Nanobody mutations against a bacterial Rieske domain-containing protein

Target sequence: MTEFVKAASVSELQPGSVKEVRINGRTLAICNVAGKCFALDNQCAHRGGPLGQGILDGENIECPWHGWRFDVKTGAVGKSANVKVVTYEVKIEGSDILVAI

Starting nanobody, numbered sequentially along the chain: QVQLQESGGGLVQAGGSLRLSCAASAATISDYTMGWYRQAPGKERAAAAAAYIDGRLRAADSVKGRFTISRDNAKNTVYLQMNSLKPEDTAVYYCAAHDPYSGGKTYWGQGTQVTVSS

The two are predicted to dock like this:
Amino acid sequence: MTEFVKAASVSELQPGSVKEVRINGRTLAICNVAGKCFALDNQCAHRGGPLGQGILDGENIECPWHGWRFDVKTGAVGKSANVKVVTYEVKIEGSDILVAI
Amino acid sequence: QVQLQESGGGLVQAGGSLRLSCAASAATISDYTMGWYRQAPGKERAAAAAAYIDGRLRAADSVKGRFTISRDNAKNTVYLQMNSLKPEDTAVYYCAAHDPYSGGKTYWGQGTQVTVSS
């Protein structure tokens, strides 16, 4: 069963920012796009680069190694359906950013 | 193991400019994607700008148009030109080198404080 787990506080993550969060043995990238939060696996599908250390450009997170860009909503690389990272459901409760693991 | 030393931080008035430098030693920066990161009080460290190995230069939306990253491989140095500074730019600024080939490690500098007064 998946359960919502606190990943971060809203106050810690400004709009346009991304952070790495370690939860239950997984590392996730939590992205704040204009006040709406998204969660993806931290490991870039290319060579494993840390997406949570990347640049958030609109609705895309850009890996700091080779600049691969992932849609934060779907986890997909550009328009490719075959290459993506796992995404996680996110909800905000009060000041908490919760992620379904 | 690349070592990174930031400099150029300090106190500046809002609307002012500052140029940060990141001198690298023990390795050549041309082999790394270089980045500038910042950590404001009470916030997580976040990427501000990146200079990729392939020459692309990127800035985060929050600083786009105001901050410009550049690299000078001959001087083994990366720069962050910061214009139109705002109080919310107050942070410790870190230089980072991303090495995708040697175990995927990120090397961090010690940080330099930038304080923007209103």

All structures and binding outcomes here are computational predictions, not measurements.

1. Q: How does Y101D alter the predicted interaction between the binder and the target? A: It leaves the interaction about the same. The binder's Y101, in CDR3, only grazes target H66, and aspartate finds no lasting partner, so there is apparently little to lose. The starting design remains the baseline, the best design so far, on which each mutant is built.

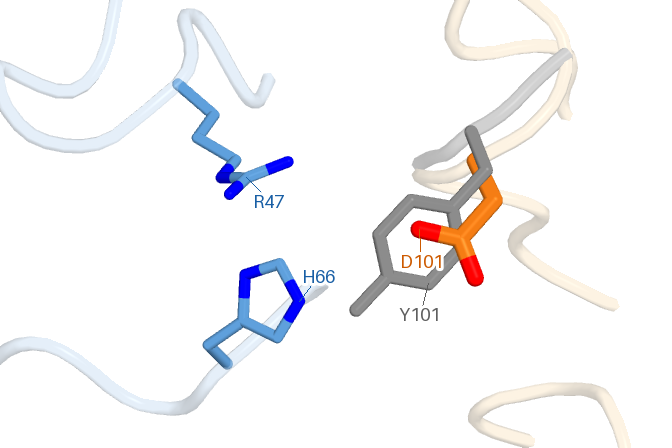
Y101D beside target R47 and H66, with the old side chain in gray, the new one in orange and target residues in blue. These views use one predicted model apiece and draw its polar contacts as dashes; the text counts only contacts that most of the models share.

2. Q: Is Y52T a help, a hindrance or neither for predicted binding? A: A major hindrance. In CDR2, Y52 lies against target E62 and the P64 to G67 loop, hydrogen bonding to E62 and the C63 backbone. With threonine, the binder has no reliable placement on the target. This short, polar side chain probably cannot cover the same surface. The baseline stays.

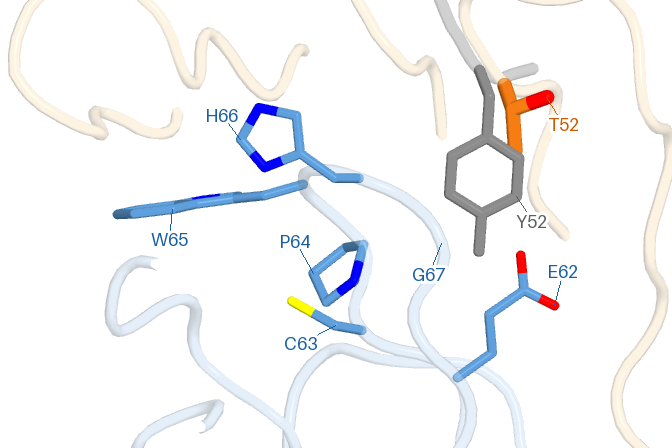
Y52T with target residues E62 to G67.

3. Q: What does Y52I+T106D do to predicted recognition of the target? A: Recognition suffers greatly, and the mutant is dropped. Isoleucine lacks the hydroxyl of Y52, while aspartate puts a charge where CDR3's T106 hydrogen bonds to target Q53. No trustworthy complex emerges, so the new contacts are unknown, and either mutation could be responsible.

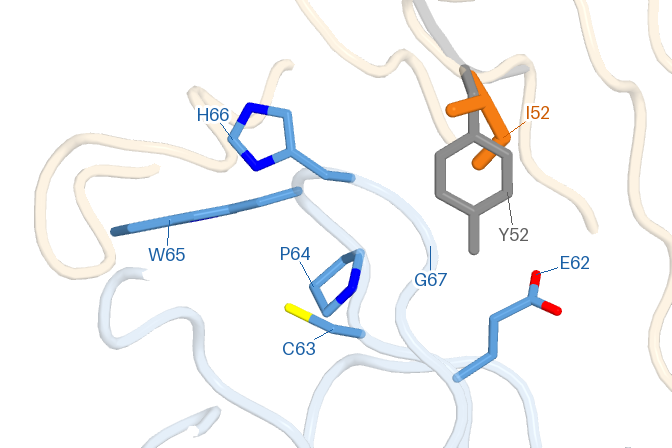
Y52I with target E62 to G67, the mutant laid onto the earlier design's pose.

4. Q: What consequence does Y52R+P100F have for binding? A: Binding is predicted to become weaker. R52 forms a salt bridge with target E62 and still meets G67, but gives up tyrosine's contacts from C63 to H66. The binder's R56 also loses its hydrogen bond to the target's H66 backbone. In CDR3, F100 rests against target W65 and H66 as proline does. The new charge pair may not repay the lost loop contacts, though phenylalanine could share the blame. Neither mutation is kept.

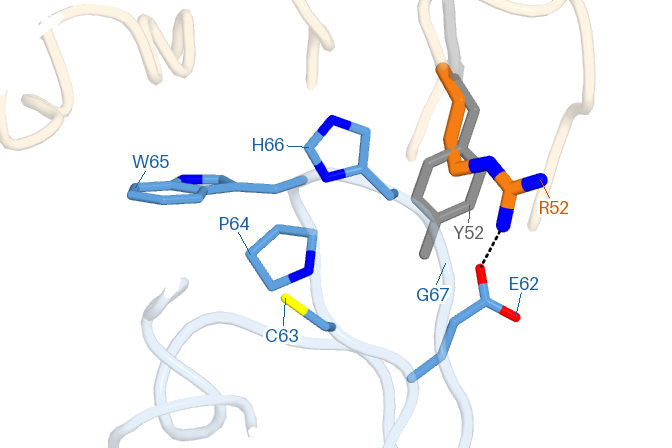
Y52R with target residues E62 to G67.

5. Q: What is the impact of Y52F+G104D on predicted binding strength? A: It decreases sharply, so the baseline holds. F52 keeps most of tyrosine's contact surface but cannot hydrogen bond to target E62 or C63, although the binder's R56 gains a salt bridge with E62. In CDR3, G104 just brushes target W65, and aspartate makes no stable contact. The cost could lie in the missing hydroxyl, the loss of a flexible glycine, or both.

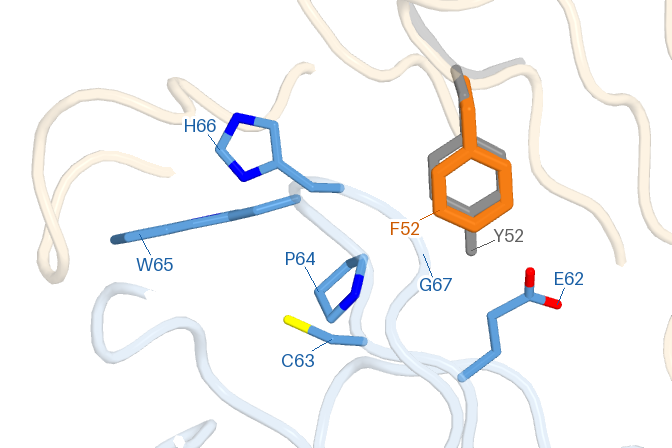
Y52F with target residues E62 to G67.

6. Q: Is the Y52D mutant predicted to be a stronger binder than the baseline? A: No, far weaker, and it is set aside. Its position on the target cannot be modelled with confidence. Aspartate removes the ring that covers the target loop and would bring a negative charge near target E62, both plausible penalties.

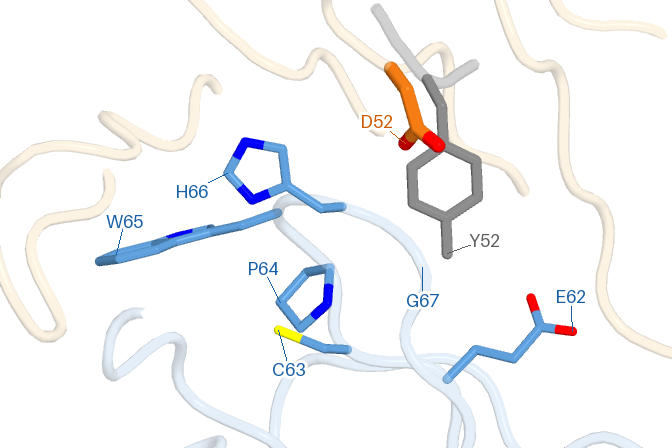
Y52D with target residues E62 to G67.

7. Q: How does T33S+A50V alter the predicted interaction? A: The interaction is enhanced, and this mutant becomes the baseline. In CDR1, T33 touches target P64 and hydrogen bonds to the backbone of P64 and W65; serine keeps only the bond to P64. In CDR2, V50 meets target I55 as alanine does, and in the new baseline it also reaches P64. Valine may fill this nonpolar patch better, but the two mutations are not tested apart.

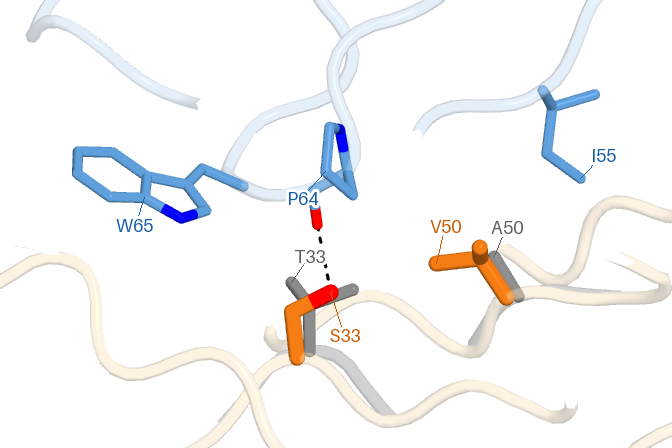
T33S+A50V with target I55, P64 and W65.

8. Q: Does Y52L help predicted binding, hinder it or do neither? A: It helps, and is carried forward. Leucine sits against target P64 and G67, without tyrosine's hydrogen bonds to E62 and C63. Elsewhere, the binder's H98 gains a hydrogen bond to target Q53, and its R58 loses a salt bridge with target D57. These contacts do not readily explain the gain. Leucine's shape may suit the loop, at least alongside S33 and V50, which the earlier mutants at position 52 lack.

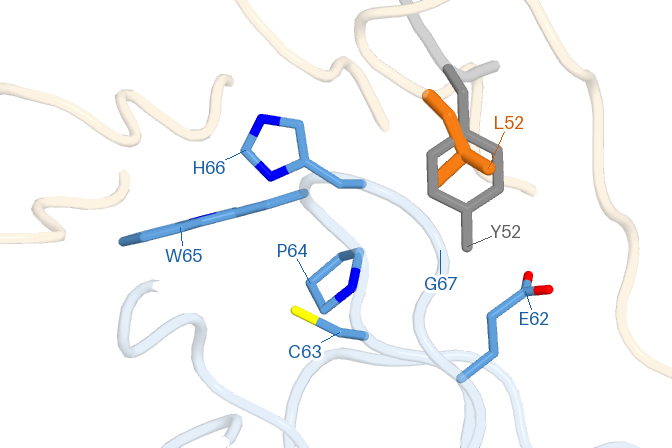
Y52L with target residues E62 to G67.

9. Q: What is the effect of H98Y on how well the binder is expected to recognise the target? A: Recognition suffers badly. H98, in CDR3, nestles against target Q53, P64 and W65 and hydrogen bonds to Q53. Tyrosine touches the same residues and adds P50, but loses that bond. The binder's S33 gains contact with target W65, while its K64 loses a salt bridge with target D57. The larger ring may be too bulky here, and histidine stays.

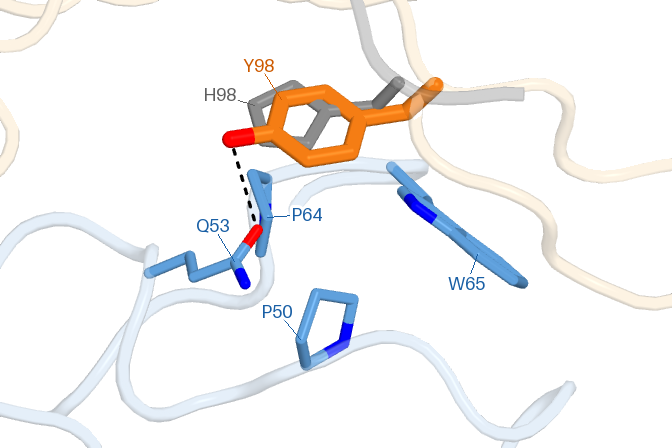
H98Y with target P50, Q53, P64 and W65.

10. Q: What consequence does S33Y+D99G have for predicted binding? A: Binding becomes much weaker, and both mutations are discarded. No dependable bound arrangement is found. Tyrosine may not fit where S33 bonds to the target's P64 backbone. D99 hardly reaches target W65, but glycine there could loosen CDR3, so the cause is uncertain.

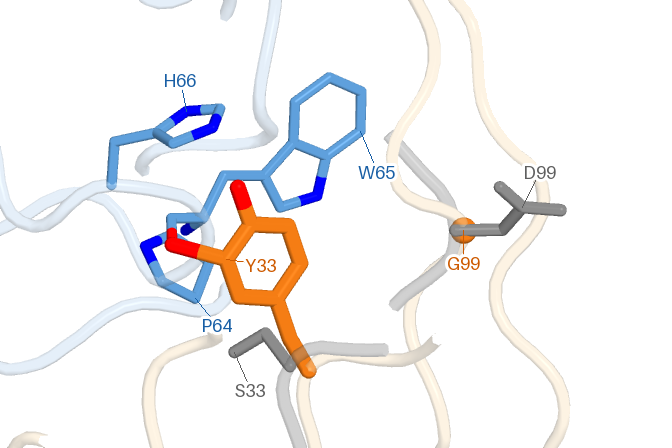
S33Y+D99G with target P64, W65 and H66.

11. Q: What impact does S33L+V50L have on binding strength? A: Predicted strength decreases steeply. L33 trades the hydrogen bond to target P64 for contact with W65, while L50 touches target I55 and P64 as valine does. The binder's framework A47 loses contact with target I55, although its R56 and R58 gain salt bridges with target E62 and D57 respectively. The larger side chains may crowd the interface together. The baseline is unchanged.

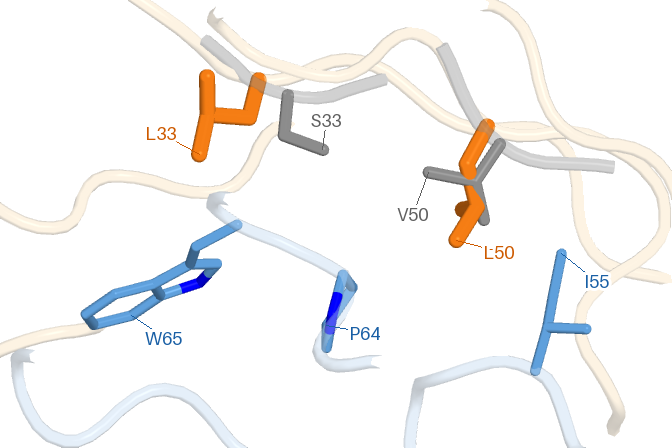
S33L+V50L with target I55, P64 and W65.

12. Q: Is the H98F mutant a stronger binder than the baseline? A: No, it is predicted to be weaker, so H98 remains. Like tyrosine, phenylalanine adds contact with target P50 but makes no hydrogen bond to Q53. The binder's T106 loses its bond to that glutamine too, while R58 regains its salt bridge with target D57. Both replacements suggest that this site prefers histidine's compact, polar ring.

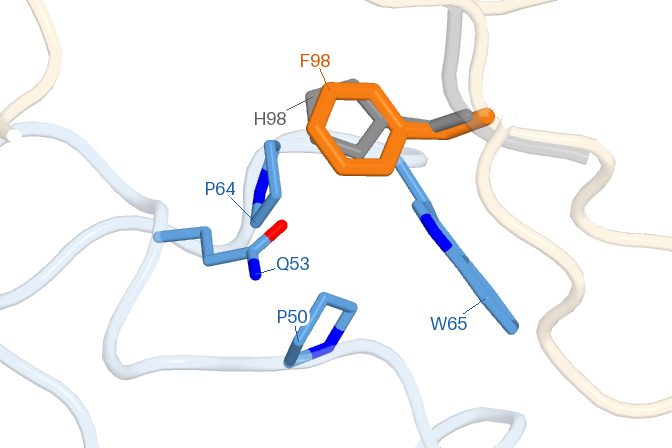
H98F with target P50, Q53, P64 and W65.

13. Q: How does L52V alter the modelled interaction? A: The interaction is diminished. Valine keeps contact with target P64 but meets H66 in place of G67. Being shorter and branched close to the backbone, it probably fits the loop less snugly than leucine, which is retained.

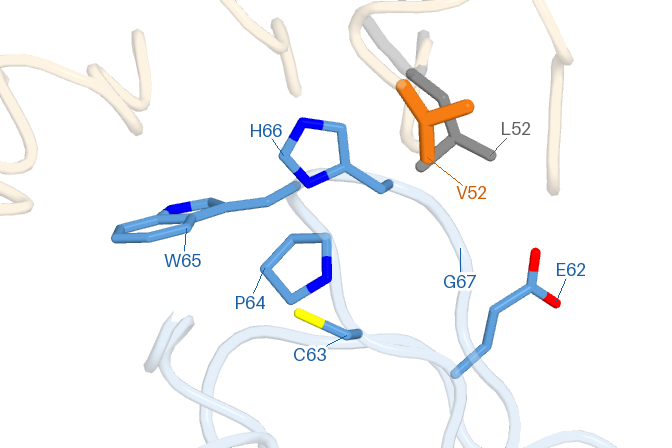
L52V with target residues E62 to G67.

14. Q: What is the predicted verdict on S33I+P100V: help, hindrance or neither? A: A hindrance, so the baseline stands. I33 touches target W65 but cannot make serine's hydrogen bond to P64. V100 meets target W65 only, whereas proline also meets H66. The binder's A47 again loses target I55, and R58 gains the salt bridge with target D57. This mutant alone cannot show which mutation is costly.

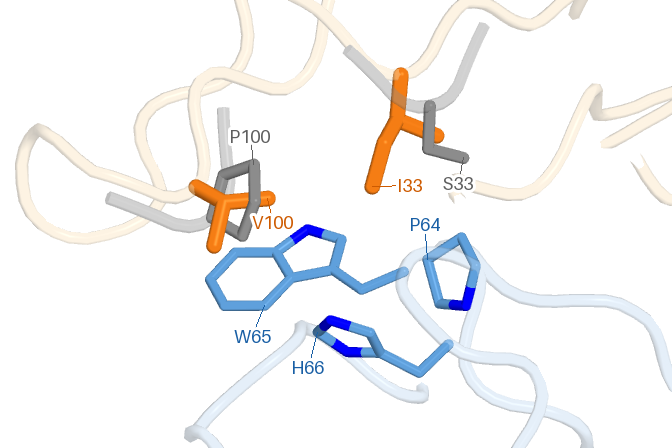
S33I+P100V with target P64, W65 and H66.

15. Q: What does P100V alone do to predicted recognition? A: Recognition improves, making this the new baseline. Valine lies against target W65 and H66, just as proline does, so the contacts leave the gain unexplained. It may fit those rings better or free the CDR3 backbone. The comparison also points to S33I as the harmful mutation in mutant 14.

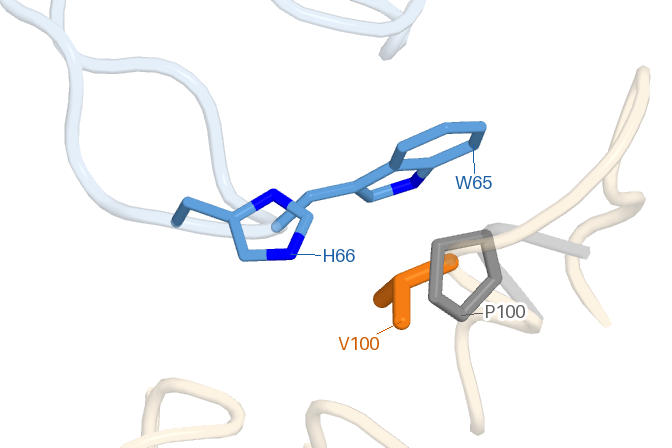
P100V with target W65 and H66.

16. Q: What consequence does R58Y have for binding? A: Binding is expected to weaken. R58, in CDR2, forms a salt bridge with target E62 and, in some models, D57, despite lying near the positive target R69. Tyrosine touches and hydrogen bonds to E62 but has no charge. The binder's I53 also loses its backbone hydrogen bond with target W65 and its contact with H66. The acidic patch seems to prefer a positive partner, and arginine stays.

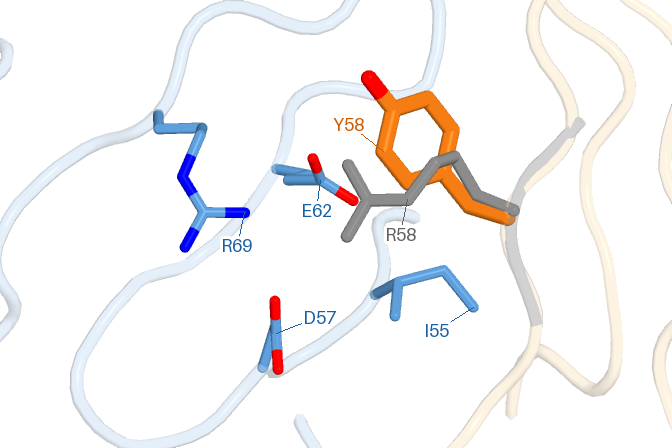
R58Y with target I55, D57, E62 and R69.

17. Q: What is the impact of S33R+G104Y on predicted binding strength? A: It decreases greatly, and the mutant is not kept. Large side chains replace both the serine that bonds to target P64 and the glycine that skims W65, and no convincing complex results. Crowding at position 33 would fit the earlier mutants, but G104Y may contribute.

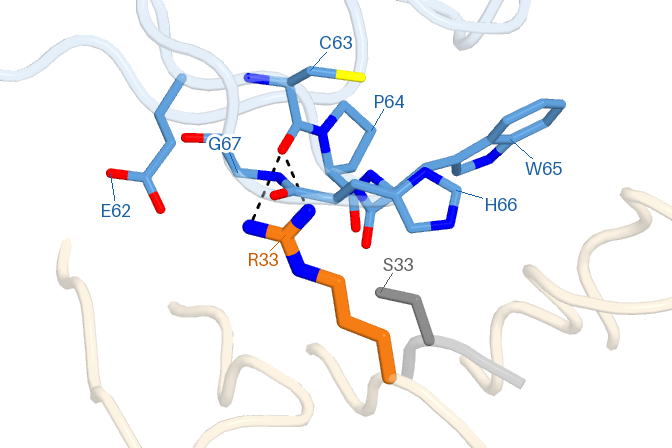
S33R with target residues E62 to G67.

18. Q: Is the D99T+G104F mutant predicted to bind more strongly than the baseline? A: No, much more weakly, and the baseline remains. Both original residues only skim target W65. T99 gains a hydrogen bond to it through the binder's backbone, while F104 finds no consistent partner. The contacts do not account for the drop; either mutation might disturb the shape of CDR3.

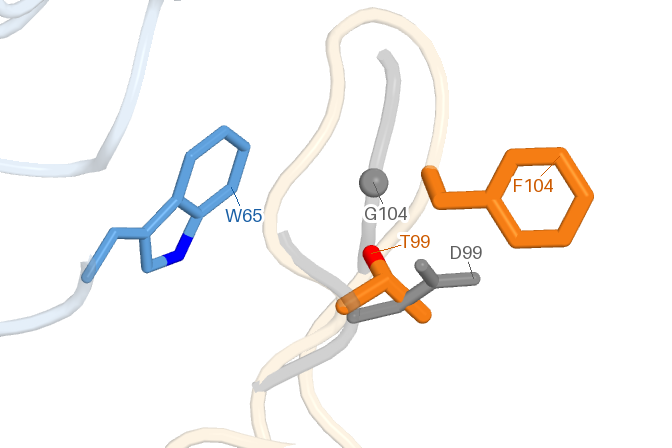
D99T+G104F with target W65.

19. Q: How does V100Q alter the predicted interaction? A: The interaction is diminished, so valine stays. Glutamine keeps contact with target W65 but loses H66, and the binder's I53 loses both its backbone bond with W65 and its contact with H66. A long, polar side chain probably suits these rings less well than a compact, nonpolar one.

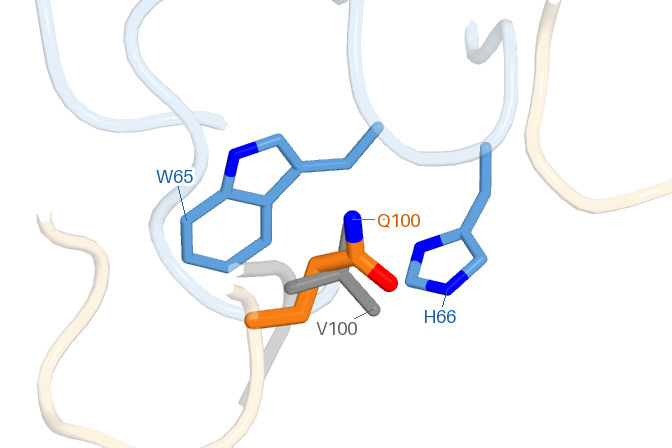
V100Q with target W65 and H66.

The best design overall is mutant 15, which carries T33S+A50V+Y52L+P100V. It is predicted to bind far better than the start, with a confidently modelled interface.

Final sequence: QVQLQESGGGLVQAGGSLRLSCAASAATISDYSMGWYRQAPGKERAAAAVALIDGRLRAADSVKGRFTISRDNAKNTVYLQMNSLKPEDTAVYYCAAHDVYSGGKTYWGQGTQVTVSS

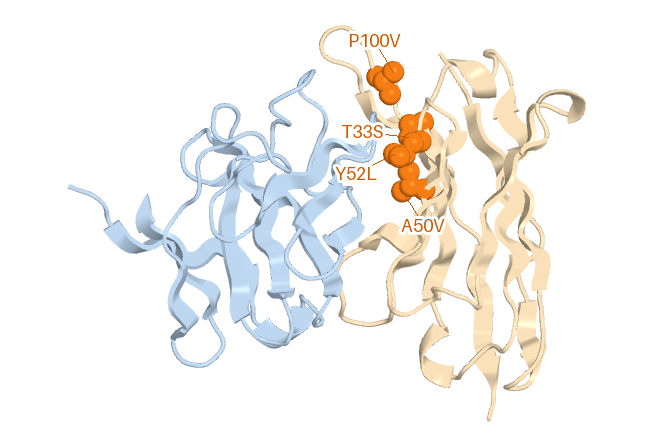
The final complex, with the target in pale blue, the binder in pale orange and the side chains that differ from the start as orange spheres.

The predictions favor a binder that fits closely around the target's P64 to G67 loop and nearby I55, using modest nonpolar side chains: valine at binder position 50, leucine at 52 and valine at 100. Around these, they favor a small serine at 33 bonding to the target's P64 backbone, histidine at 98 beside target Q53, and arginine at 58 facing target D57 and E62.

Other contacts support the final model but are not tested individually. The binder's I53 and R56 hydrogen bond to the target loop's backbone, its Y37 and T106 bond to target Q53, and its framework K43 and E44 engage target S11, E12, Q14 and K19.

The predictions discourage short or acidic residues at binder position 52, larger aromatic rings at 98, glutamine at 100 and loss of the charge at 58. Bulky residues at 33 and replacements of D99 or G104 also fare poorly, though always in paired mutations, and only S33I can be singled out. Extra contacts or salt bridges are not in themselves enough to improve predicted binding.